The starting design is a nanobody directed against a ferredoxin from an unclassified member of Candidatus Peregrinibacteria. All structures and effects described here are predictions, and none rests on a binding measurement. Residues are numbered sequentially along each chain, not by an antibody convention.

Target: MSDENNSAMPNSGPVVRSDGYELEVDRDLCVTLAVCLGLAPETFELDTEGKAVFKNPEGEDIHTLLEAAKGCPVNAIIIRNKEGKRLWPDPEVD

Starting nanobody: QVQLQESGGGLVQPGGSLRLSCAASGFTFSIYYMRWYRQAPGEEREFVAFINKNGDRINYADSVKGRFTISRDNGKNTLYLQMNSLKPEDTAVYFCVANEKRGDYSWGQGTQVTVSS

Here is the predicted structure of the unmutated complex.
Amino acid sequence: MSDENNSAMPNSGPVVRSDGYELEVDRDLCVTLAVCLGLAPETFELDTEGKAVFKNPEGEDIHTLLEAAKGCPVNAIIIRNKEGKRLWPDPEVD
Amino acid sequence: QVQLQESGGGLVQPGGSLRLSCAASGFTFSIYYMRWYRQAPGEEREFVAFINKNGDRINYADSVKGRFTISRDNGKNTLYLQMNSLKPEDTAVYFCVANEKRGDYSWGQGTQVTVSS
């Protein structure tokens, strides 16, 4: 995504990757914790409010992104497969 | 139960326009994320457009940017897709999709769009 083409919208997704997986950062839950970003540094960056946003949703493989999502203690990273089924946060804990 | 009924599909010439509608019932429409997906014959389902609850966050697939416009009317429980400058490559079944922020997708039945001379 390029900010040249849009008005000023935070890049928190949802965004659909080329492999069909969908990613989203829930900005309402997101806190300034670098743990998730440390696991996926090519995908995420922090915005000026200290919230995780996408710099490159294709930056890591999906396995790495699942590990980053699991490392977030507030479960702010949401991942769905190409059929739209939620893989994370864990659907069986609902 | 989430119920989604698409309409507005049909046959149109290249360069033409169509407006798809999706009538929603069985849930509180105003708190759901809404999307359009499409599926061409022999292909996997492809993301087209996303709109959040109040319409202030919208995303499009690169292939439709500038030509398609997603919108919603929370007073009428209806999702729309305005499709302009249609191309043969846009031929597909178009699906209305709904989810709660943390929920799975619920899929409509689809409406056929065919762009052909």
């Amino acid at each position: 995504m390029s900010d040249e083409n849009n008005s000023a919208m935070p890049n928190s997704g949802p965004v659909v990757r080329s492999d069909g997986y969908e990613l989203e950062v829930d900005r309402d839950l997101c806190v300034t914790l670098a743990v998730c970003l440390g696991l996926a540094p090519e995908t995420f960056e922090l915005d000026t409010e200290g919230k995780a946003v996408f710099k490159n949703p294709e930056g890591e493989d999906i396995h790495t992104l699942l590990e980053a999502a699991k490392g977030c203690p507030v479960n702010a990273i949401i991942i769905r497969n190409k059929e739209g089924k939620r893989l994370w946060p864990d659907p069986e804990v609902d | 139960q989430v119920q989604l009924q698409e309409s507005g599909g049909g046959l149109v010439q290249p360069g033409g326009s169509l407006r798809l509608s999706c009538a929603a019932s069985g849930f509180t429409f105003s708190i759901y994320y809404m999307r359009w997906y499409r599926q061409a014959p022999g292909e996997e389902r492809e993301f087209v457009a996303f709109i959040n609850k109040n319409g202030d966050r919208i995303n499009y697939a690169d292939s439709v940017k500038g030509r398609f416009t997603i919108s919603r009317d929370n007073g009428k429980n209806t999702l729309y897709l305005q499709m302009n400058s249609l191309k043969p490559e846009d031929t597909a079944v178009y699906f209305c999709v709904a989810n709660e922020k943390r929920g799975d997708y619920s899929w409509g039945q689809g409406t056929q769009v065919t762009v052909s001379s």

The nanobody's CDR3 lies along the target from Arg80 to Arg86, forming several backbone hydrogen bonds, while its Lys101 and Arg102 reach the target's Asp26. In CDR1, Tyr33 and Arg35 meet two glutamates on a target strand, Glu24 and Glu22 respectively. CDR2 contacts the target loop around Pro14. From the framework, Phe47 rests against the target's Val16 and Glu44 pairs with its Lys82.

## Mutant 1: Tyr105→Trp

When Tyr105→Trp is introduced into the starting design, predicted binding declines. Tyr105, in CDR3, hydrogen-bonds to the target's Glu22 and lies against Glu22, Arg80 and Gly84, sharing a backbone hydrogen bond with the last. Tryptophan is larger and lacks the hydroxyl, which may matter in this setting, but the mutant has no reliable pose from which to judge. Tyrosine stays.

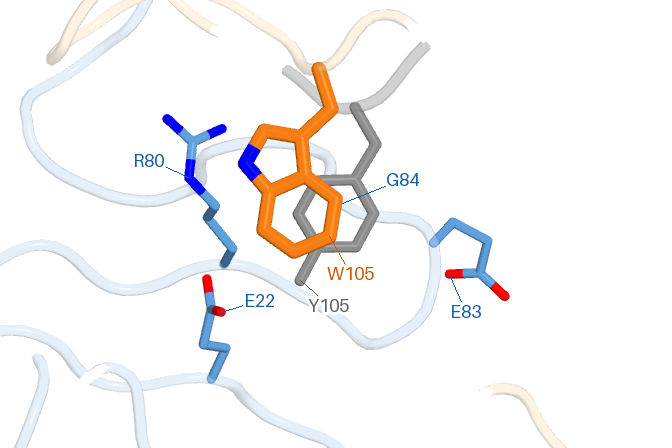
Tyr105→Trp near target Glu22, Arg80, Glu83 and Gly84, with the old side chain gray, the new one orange and target residues blue. In every panel, a dashed line is a polar contact in that particular model; the description keeps to bonds found in a majority of the models.

## Mutant 2: Ile58→Leu

Ile58→Leu seems to leave predicted affinity intact. This CDR2 residue only grazes the target, at Met9 before the substitution and Asn6 after it. Exchanging similar hydrophobic side chains at the margin of an interface plausibly changes little. The starting design is kept.

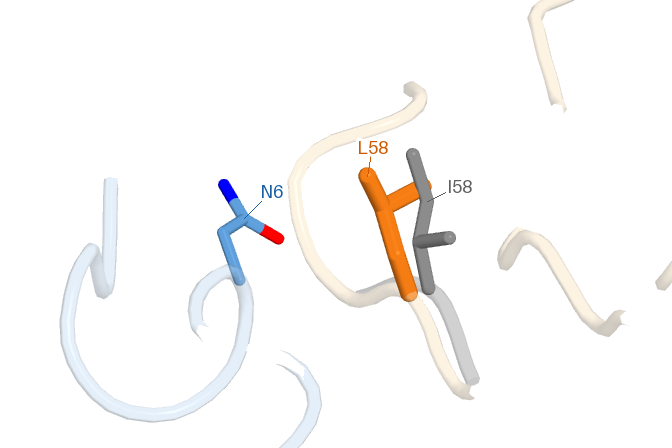
Ile58→Leu beside target Asn6.

## Mutant 3: Asn99→Asp and Asp104→Glu

Relative to the starting design, Asn99→Asp with Asp104→Glu is predicted to disfavor complex formation. Both positions are in CDR3. Asn99 only brushes the target's Arg80, whereas Asp104 forms a salt bridge with Lys85 and hydrogen-bonds to the backbone of Arg86. Glutamate keeps the charge but carries it farther out, perhaps spoiling that geometry. The mutant's placement is uncertain, and neither substitution can be blamed alone. Both are dropped.

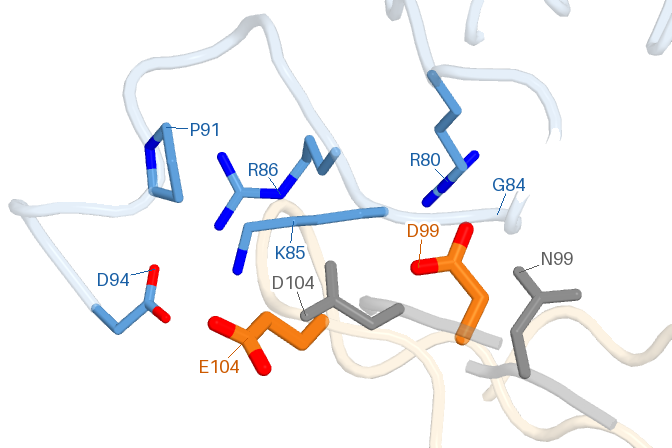
Asn99→Asp and Asp104→Glu with target Arg80, Lys85, Arg86 and nearby residues.

## Mutant 4: Asn59→Asp and Asp104→Ser

The mutant carrying Asn59→Asp and Asp104→Ser is expected to bind less avidly than the starting design. Asn59, in CDR2, hydrogen-bonds to the backbone of the target's Pro14, and aspartate has no side-chain amide to donate such a bond. Serine at 104 cannot form the salt bridge to the target's Lys85. Either loss could contribute, though no dependable pose emerges to confirm them. Neither substitution is kept.

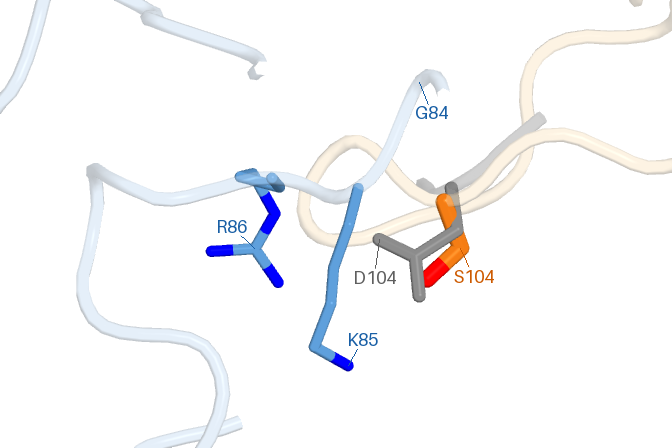
Asp104→Ser laid onto the earlier design's pose, near target Gly84, Lys85 and Arg86.

## Mutant 5: Gly103→Phe and Asp104→Glu

When Gly103→Phe and Asp104→Glu enter together, modelled binding declines. The backbone of Gly103 hydrogen-bonds to the target's Arg80. Glycine allows conformations that other residues resist, so a bulky ring might distort this part of CDR3. However, the pose is unresolved, and Glu104 also appeared in an earlier unfavorable pair, so the cause remains open. The starting design stands.

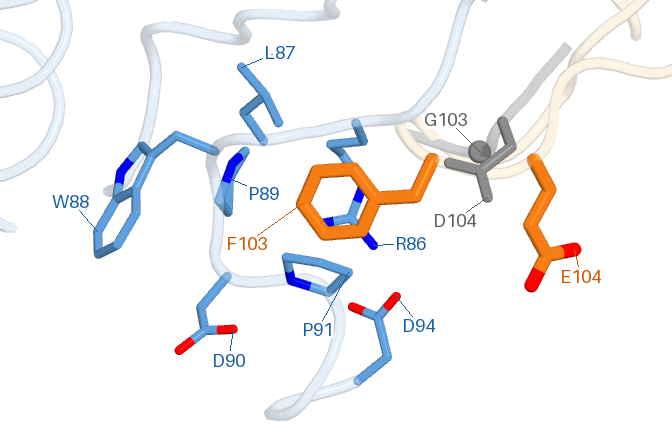
Gly103→Phe and Asp104→Glu laid onto the earlier design's pose, near target Arg86 through Pro91 and Asp94.

## Mutant 6: Arg102→Glu

Arg102→Glu seems to diminish predicted affinity. Arg102 forms a salt bridge with the target's Asp26, hydrogen-bonds to the backbone of Asn75 and lies against Pro89, while its own backbone bonds to Arg86. The mutant cannot be placed with confidence, but reversing the charge beside Asp26 would probably turn attraction into repulsion. The substitution is discarded.

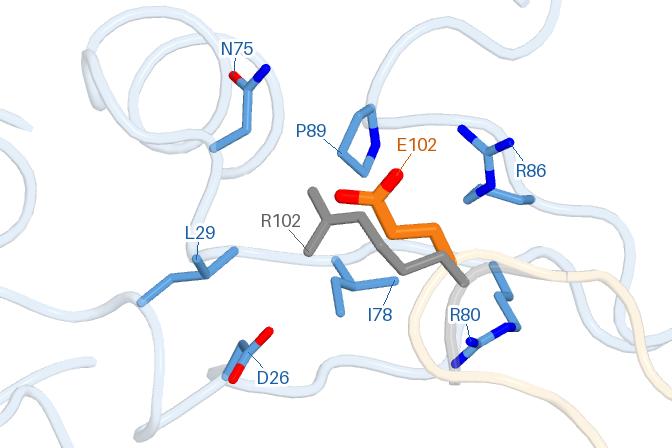
Arg102→Glu among target residues including Asp26, Asn75, Arg86 and Pro89.

## Mutant 7: Tyr33→Arg

Relative to the starting design, Tyr33→Arg is predicted to favor complex formation. Tyr33 rests against the target's Glu24 and hydrogen-bonds to it, and arginine replaces these contacts with a salt bridge. The new positive charge also comes close to the target's Arg80, but pairing with the glutamate apparently outweighs any repulsion. This mutant becomes the best design so far.

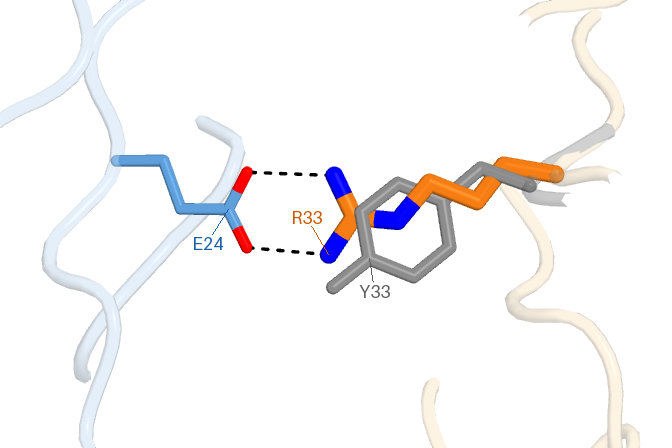
Tyr33→Arg beside target Glu24.

## Mutant 8: Arg33→Gly

The Arg33→Gly mutant is expected to bind far less avidly than the best design so far, and it yields no trustworthy pose. Glycine has no side chain to offer the target's Glu24 and may also loosen CDR1. The three residues tried here suggest that reaching Glu24 matters, and that a positive charge does it best. Arg33 is retained.

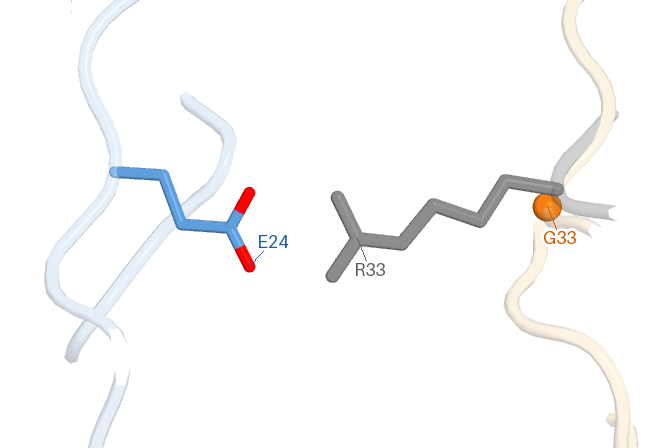
Arg33→Gly laid onto the earlier design's pose, beside target Glu24.

## Mutant 9: Lys101→Pro

When Lys101→Pro is introduced into the best design so far, predicted binding declines sharply. Lys101 forms salt bridges with the target's Asp26 and Asp28, and its backbone hydrogen-bonds to Arg80. Proline removes the charge and restricts the backbone in the middle of CDR3. With the mutant's pose undetermined, either effect is a reasonable explanation. Lysine stays.

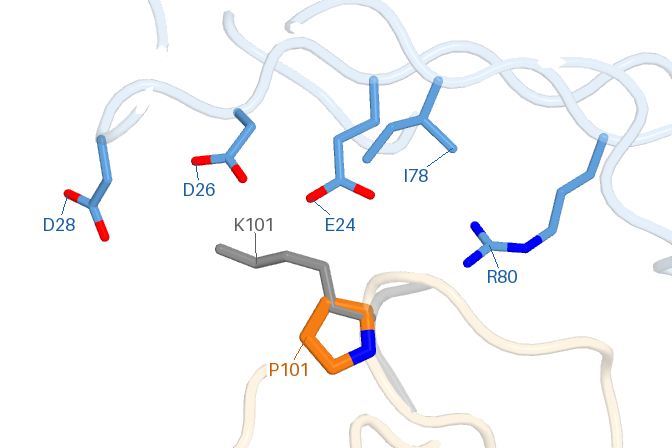
Lys101→Pro with target Glu24, Asp26, Asp28, Ile78 and Arg80.

## Mutant 10: Tyr105→Leu

Tyr105→Leu seems to diminish predicted affinity greatly. Leucine is hydrophobic, but it offers neither a hydroxyl for the target's Glu22 nor a flat ring to lay against Arg80 and Gly84. No reliable pose is found, so a poor match in shape is only an inference. The substitution is not carried forward.

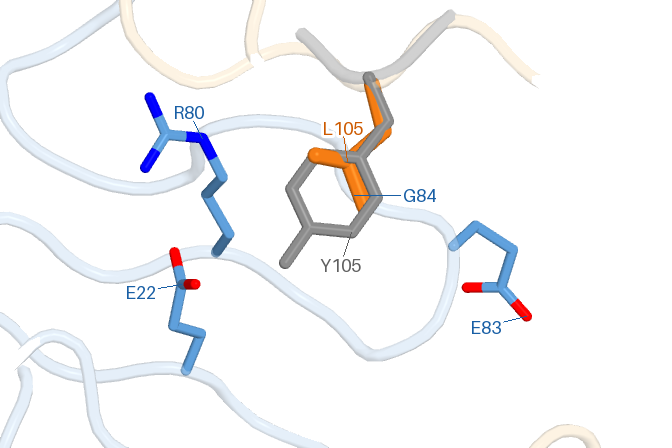
Tyr105→Leu laid onto the earlier design's pose, near target Glu22, Arg80, Glu83 and Gly84.

## Mutant 11: Tyr105→Ser

Relative to the best design so far, Tyr105→Ser is predicted to disfavor complex formation strongly, again without a settled pose. Serine keeps a hydroxyl, but is probably too short to reach the target's Glu22 or cover Arg80. A hydroxyl alone appears to be no replacement for tyrosine here. The best design so far is unchanged.

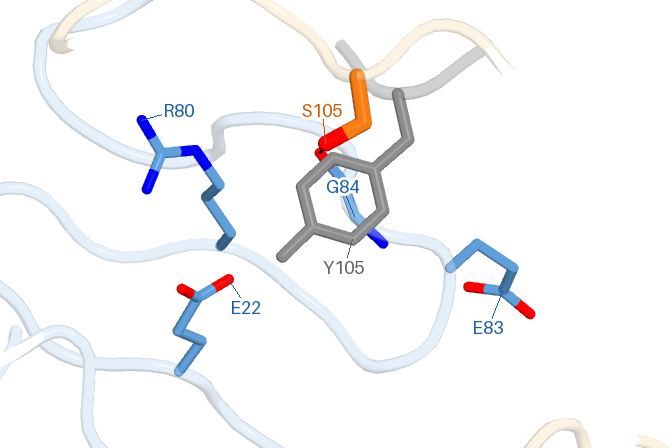
Tyr105→Ser near target Glu22, Arg80, Glu83 and Gly84.

## Mutant 12: Arg102→Tyr and Tyr105→Trp

The mutant carrying Arg102→Tyr and Tyr105→Trp is expected to bind more avidly than the best design so far. Position 102 gives up its salt bridges to the target, by now with both Asp26 and Asp94, and its bond to Asn75. Tyrosine instead hydrogen-bonds to Asp26 and lies against Ile78, Arg86 and Pro89, keeping the backbone bond to Arg86. Trp105 covers the target's Arg80 and Gly84 without tyrosine's hydrogen bonds.

Neighboring binder residues adjust too. Lys101 gains contact with the target's Ile78 but loses Asp28, Glu100 loses its backbone bond to Arg80, and Asp104 no longer nestles against Lys85. Broader nonpolar contact may more than repay these losses. Tryptophan alone was unfavorable in the starting design, so its effect may depend on context, or Tyr102 may compensate for it. Both substitutions are carried forward.

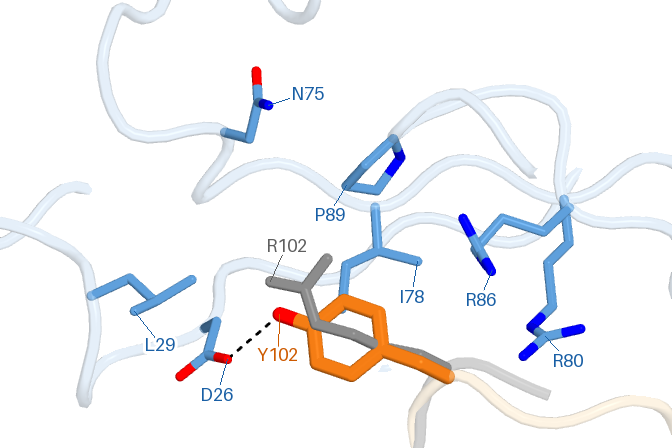
Arg102→Tyr among target residues including Asp26, Ile78, Arg86 and Pro89.

## Mutant 13: Arg35→Pro

When Arg35→Pro is introduced into the best design so far, modelled binding falls steeply. Arg35 forms a salt bridge with the target's Glu22, despite lying near the like charge of Arg80. Proline forfeits that bridge and could disturb the nanobody's own backbone at the end of CDR1. The mutant has no convincing pose to distinguish these explanations. Arginine stays.

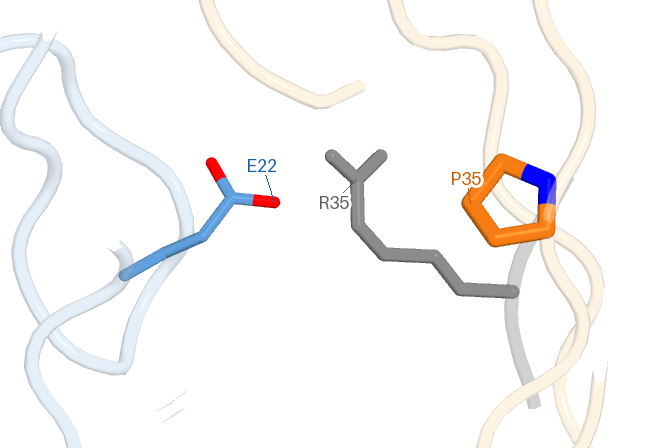
Arg35→Pro beside target Glu22.

## Mutant 14: Asp56→Gly and Arg57→Tyr

Asp56→Gly with Arg57→Tyr seems to enhance predicted affinity. In CDR2, Asp56 had no steady contact with the target, and Arg57 hydrogen-bonded to the backbone of Gly13. Tyr57 now lies against the target's Gly13 and Pro14 and hydrogen-bonds to the Pro14 backbone, while Gly56 just skims Ser7.

Aromatic rings often sit well against proline, and glycine may help the loop accommodate this one. However, the pose also shifts, and neither substitution is tested alone, so the gain belongs to the pair. Both join the best design so far.

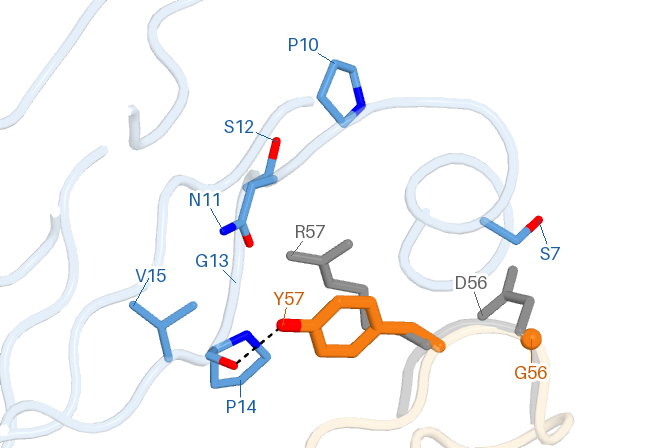
Asp56→Gly and Arg57→Tyr with target Ser7 and the stretch from Pro10 to Val15.

## Mutant 15: Arg33→Tyr and Trp105→His

Relative to the best design so far, Arg33→Tyr with Trp105→His is predicted to disfavor complex formation strongly. Tyr33 exchanges the salt bridge with the target's Glu24 for a hydrogen bond and contact with Glu24 and Pro14. His105 hydrogen-bonds to the target's Glu22 and the Gly84 backbone, but no longer covers Arg80 and Glu83 as Trp105 did.

Elsewhere, the binder's Glu100, Tyr102 and Asp104 gain contacts, while Asn59 loses its bond to the target's Pro14 and Tyr102 loses its close fit against Arg86. The new hydrogen bonds apparently do not make up for the lost charge pair and smaller ring, although the two effects cannot be separated. Both substitutions are dropped.

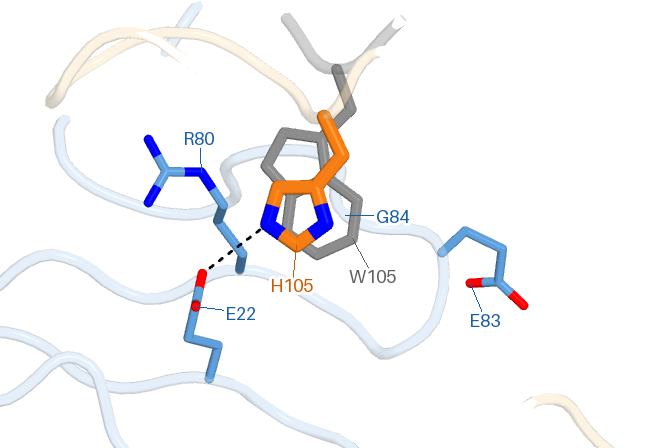
Trp105→His near target Glu22, Arg80, Glu83 and Gly84.

## Mutant 16: Arg33→Tyr and Gly103→Val

The mutant carrying Arg33→Tyr and Gly103→Val is expected to bind far less avidly than the best design so far. Tyrosine again cannot form a salt bridge with the target's Glu24, and branched valine may strain the backbone where Gly103 bonds to Arg80. No reliable pose is obtained, and the damage cannot be apportioned. Neither substitution is kept.

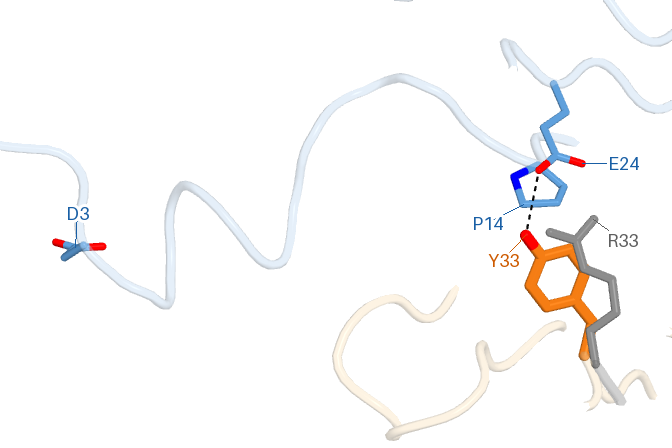
Arg33→Tyr with target Asp3, Pro14 and Glu24.

## What the target wants from a binder

The best design overall is mutant 14, which carries Tyr33→Arg, Asp56→Gly, Arg57→Tyr, Arg102→Tyr and Tyr105→Trp. It is predicted to bind far better than the starting design, with moderate confidence in the modelled interface.

Final nanobody: QVQLQESGGGLVQPGGSLRLSCAASGFTFSIYRMRWYRQAPGEEREFVAFINKNGGYINYADSVKGRFTISRDNGKNTLYLQMNSLKPEDTAVYFCVANEKYGDWSWGQGTQVTVSS

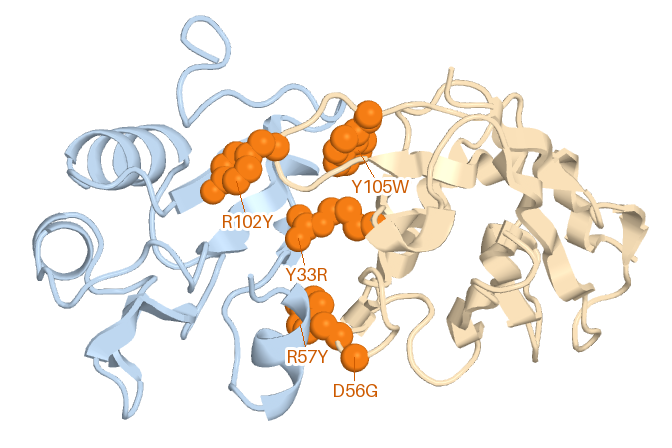
The final complex, with the target pale blue, the binder pale orange and the side chains that differ from the start as orange spheres.

The predictions favor positive side chains facing the target's acidic residues: Arg33 for Glu24, Arg35 for Glu22, and Lys101 for Asp26 and, in the final pose, Asp3. Arg33 is the only gain traced to a single substitution.

Around these charges, they favor large aromatic rings: Tyr57 beside Phe50 on the target's Pro14, Tyr102 against Ile78, Arg86 and Pro89 with a hydrogen bond to Asp26, and Trp105 over Arg80, Glu83 and Gly84. Each new ring improved the prediction only as part of a pair, so Tyr57 is best kept with Gly56, and Trp105 with Tyr102. The backbone of CDR3 bonds to the target's Arg80 and Arg86, and designs retaining Gly103, Asp104 and Asn59 fare better, although those positions were changed only in combination. Peripheral position 58 accepts isoleucine or leucine.

The predictions argue against removing the charge at 33, placing proline at 35 or 101, putting a negative charge at 102, or shrinking 105 to leucine or serine.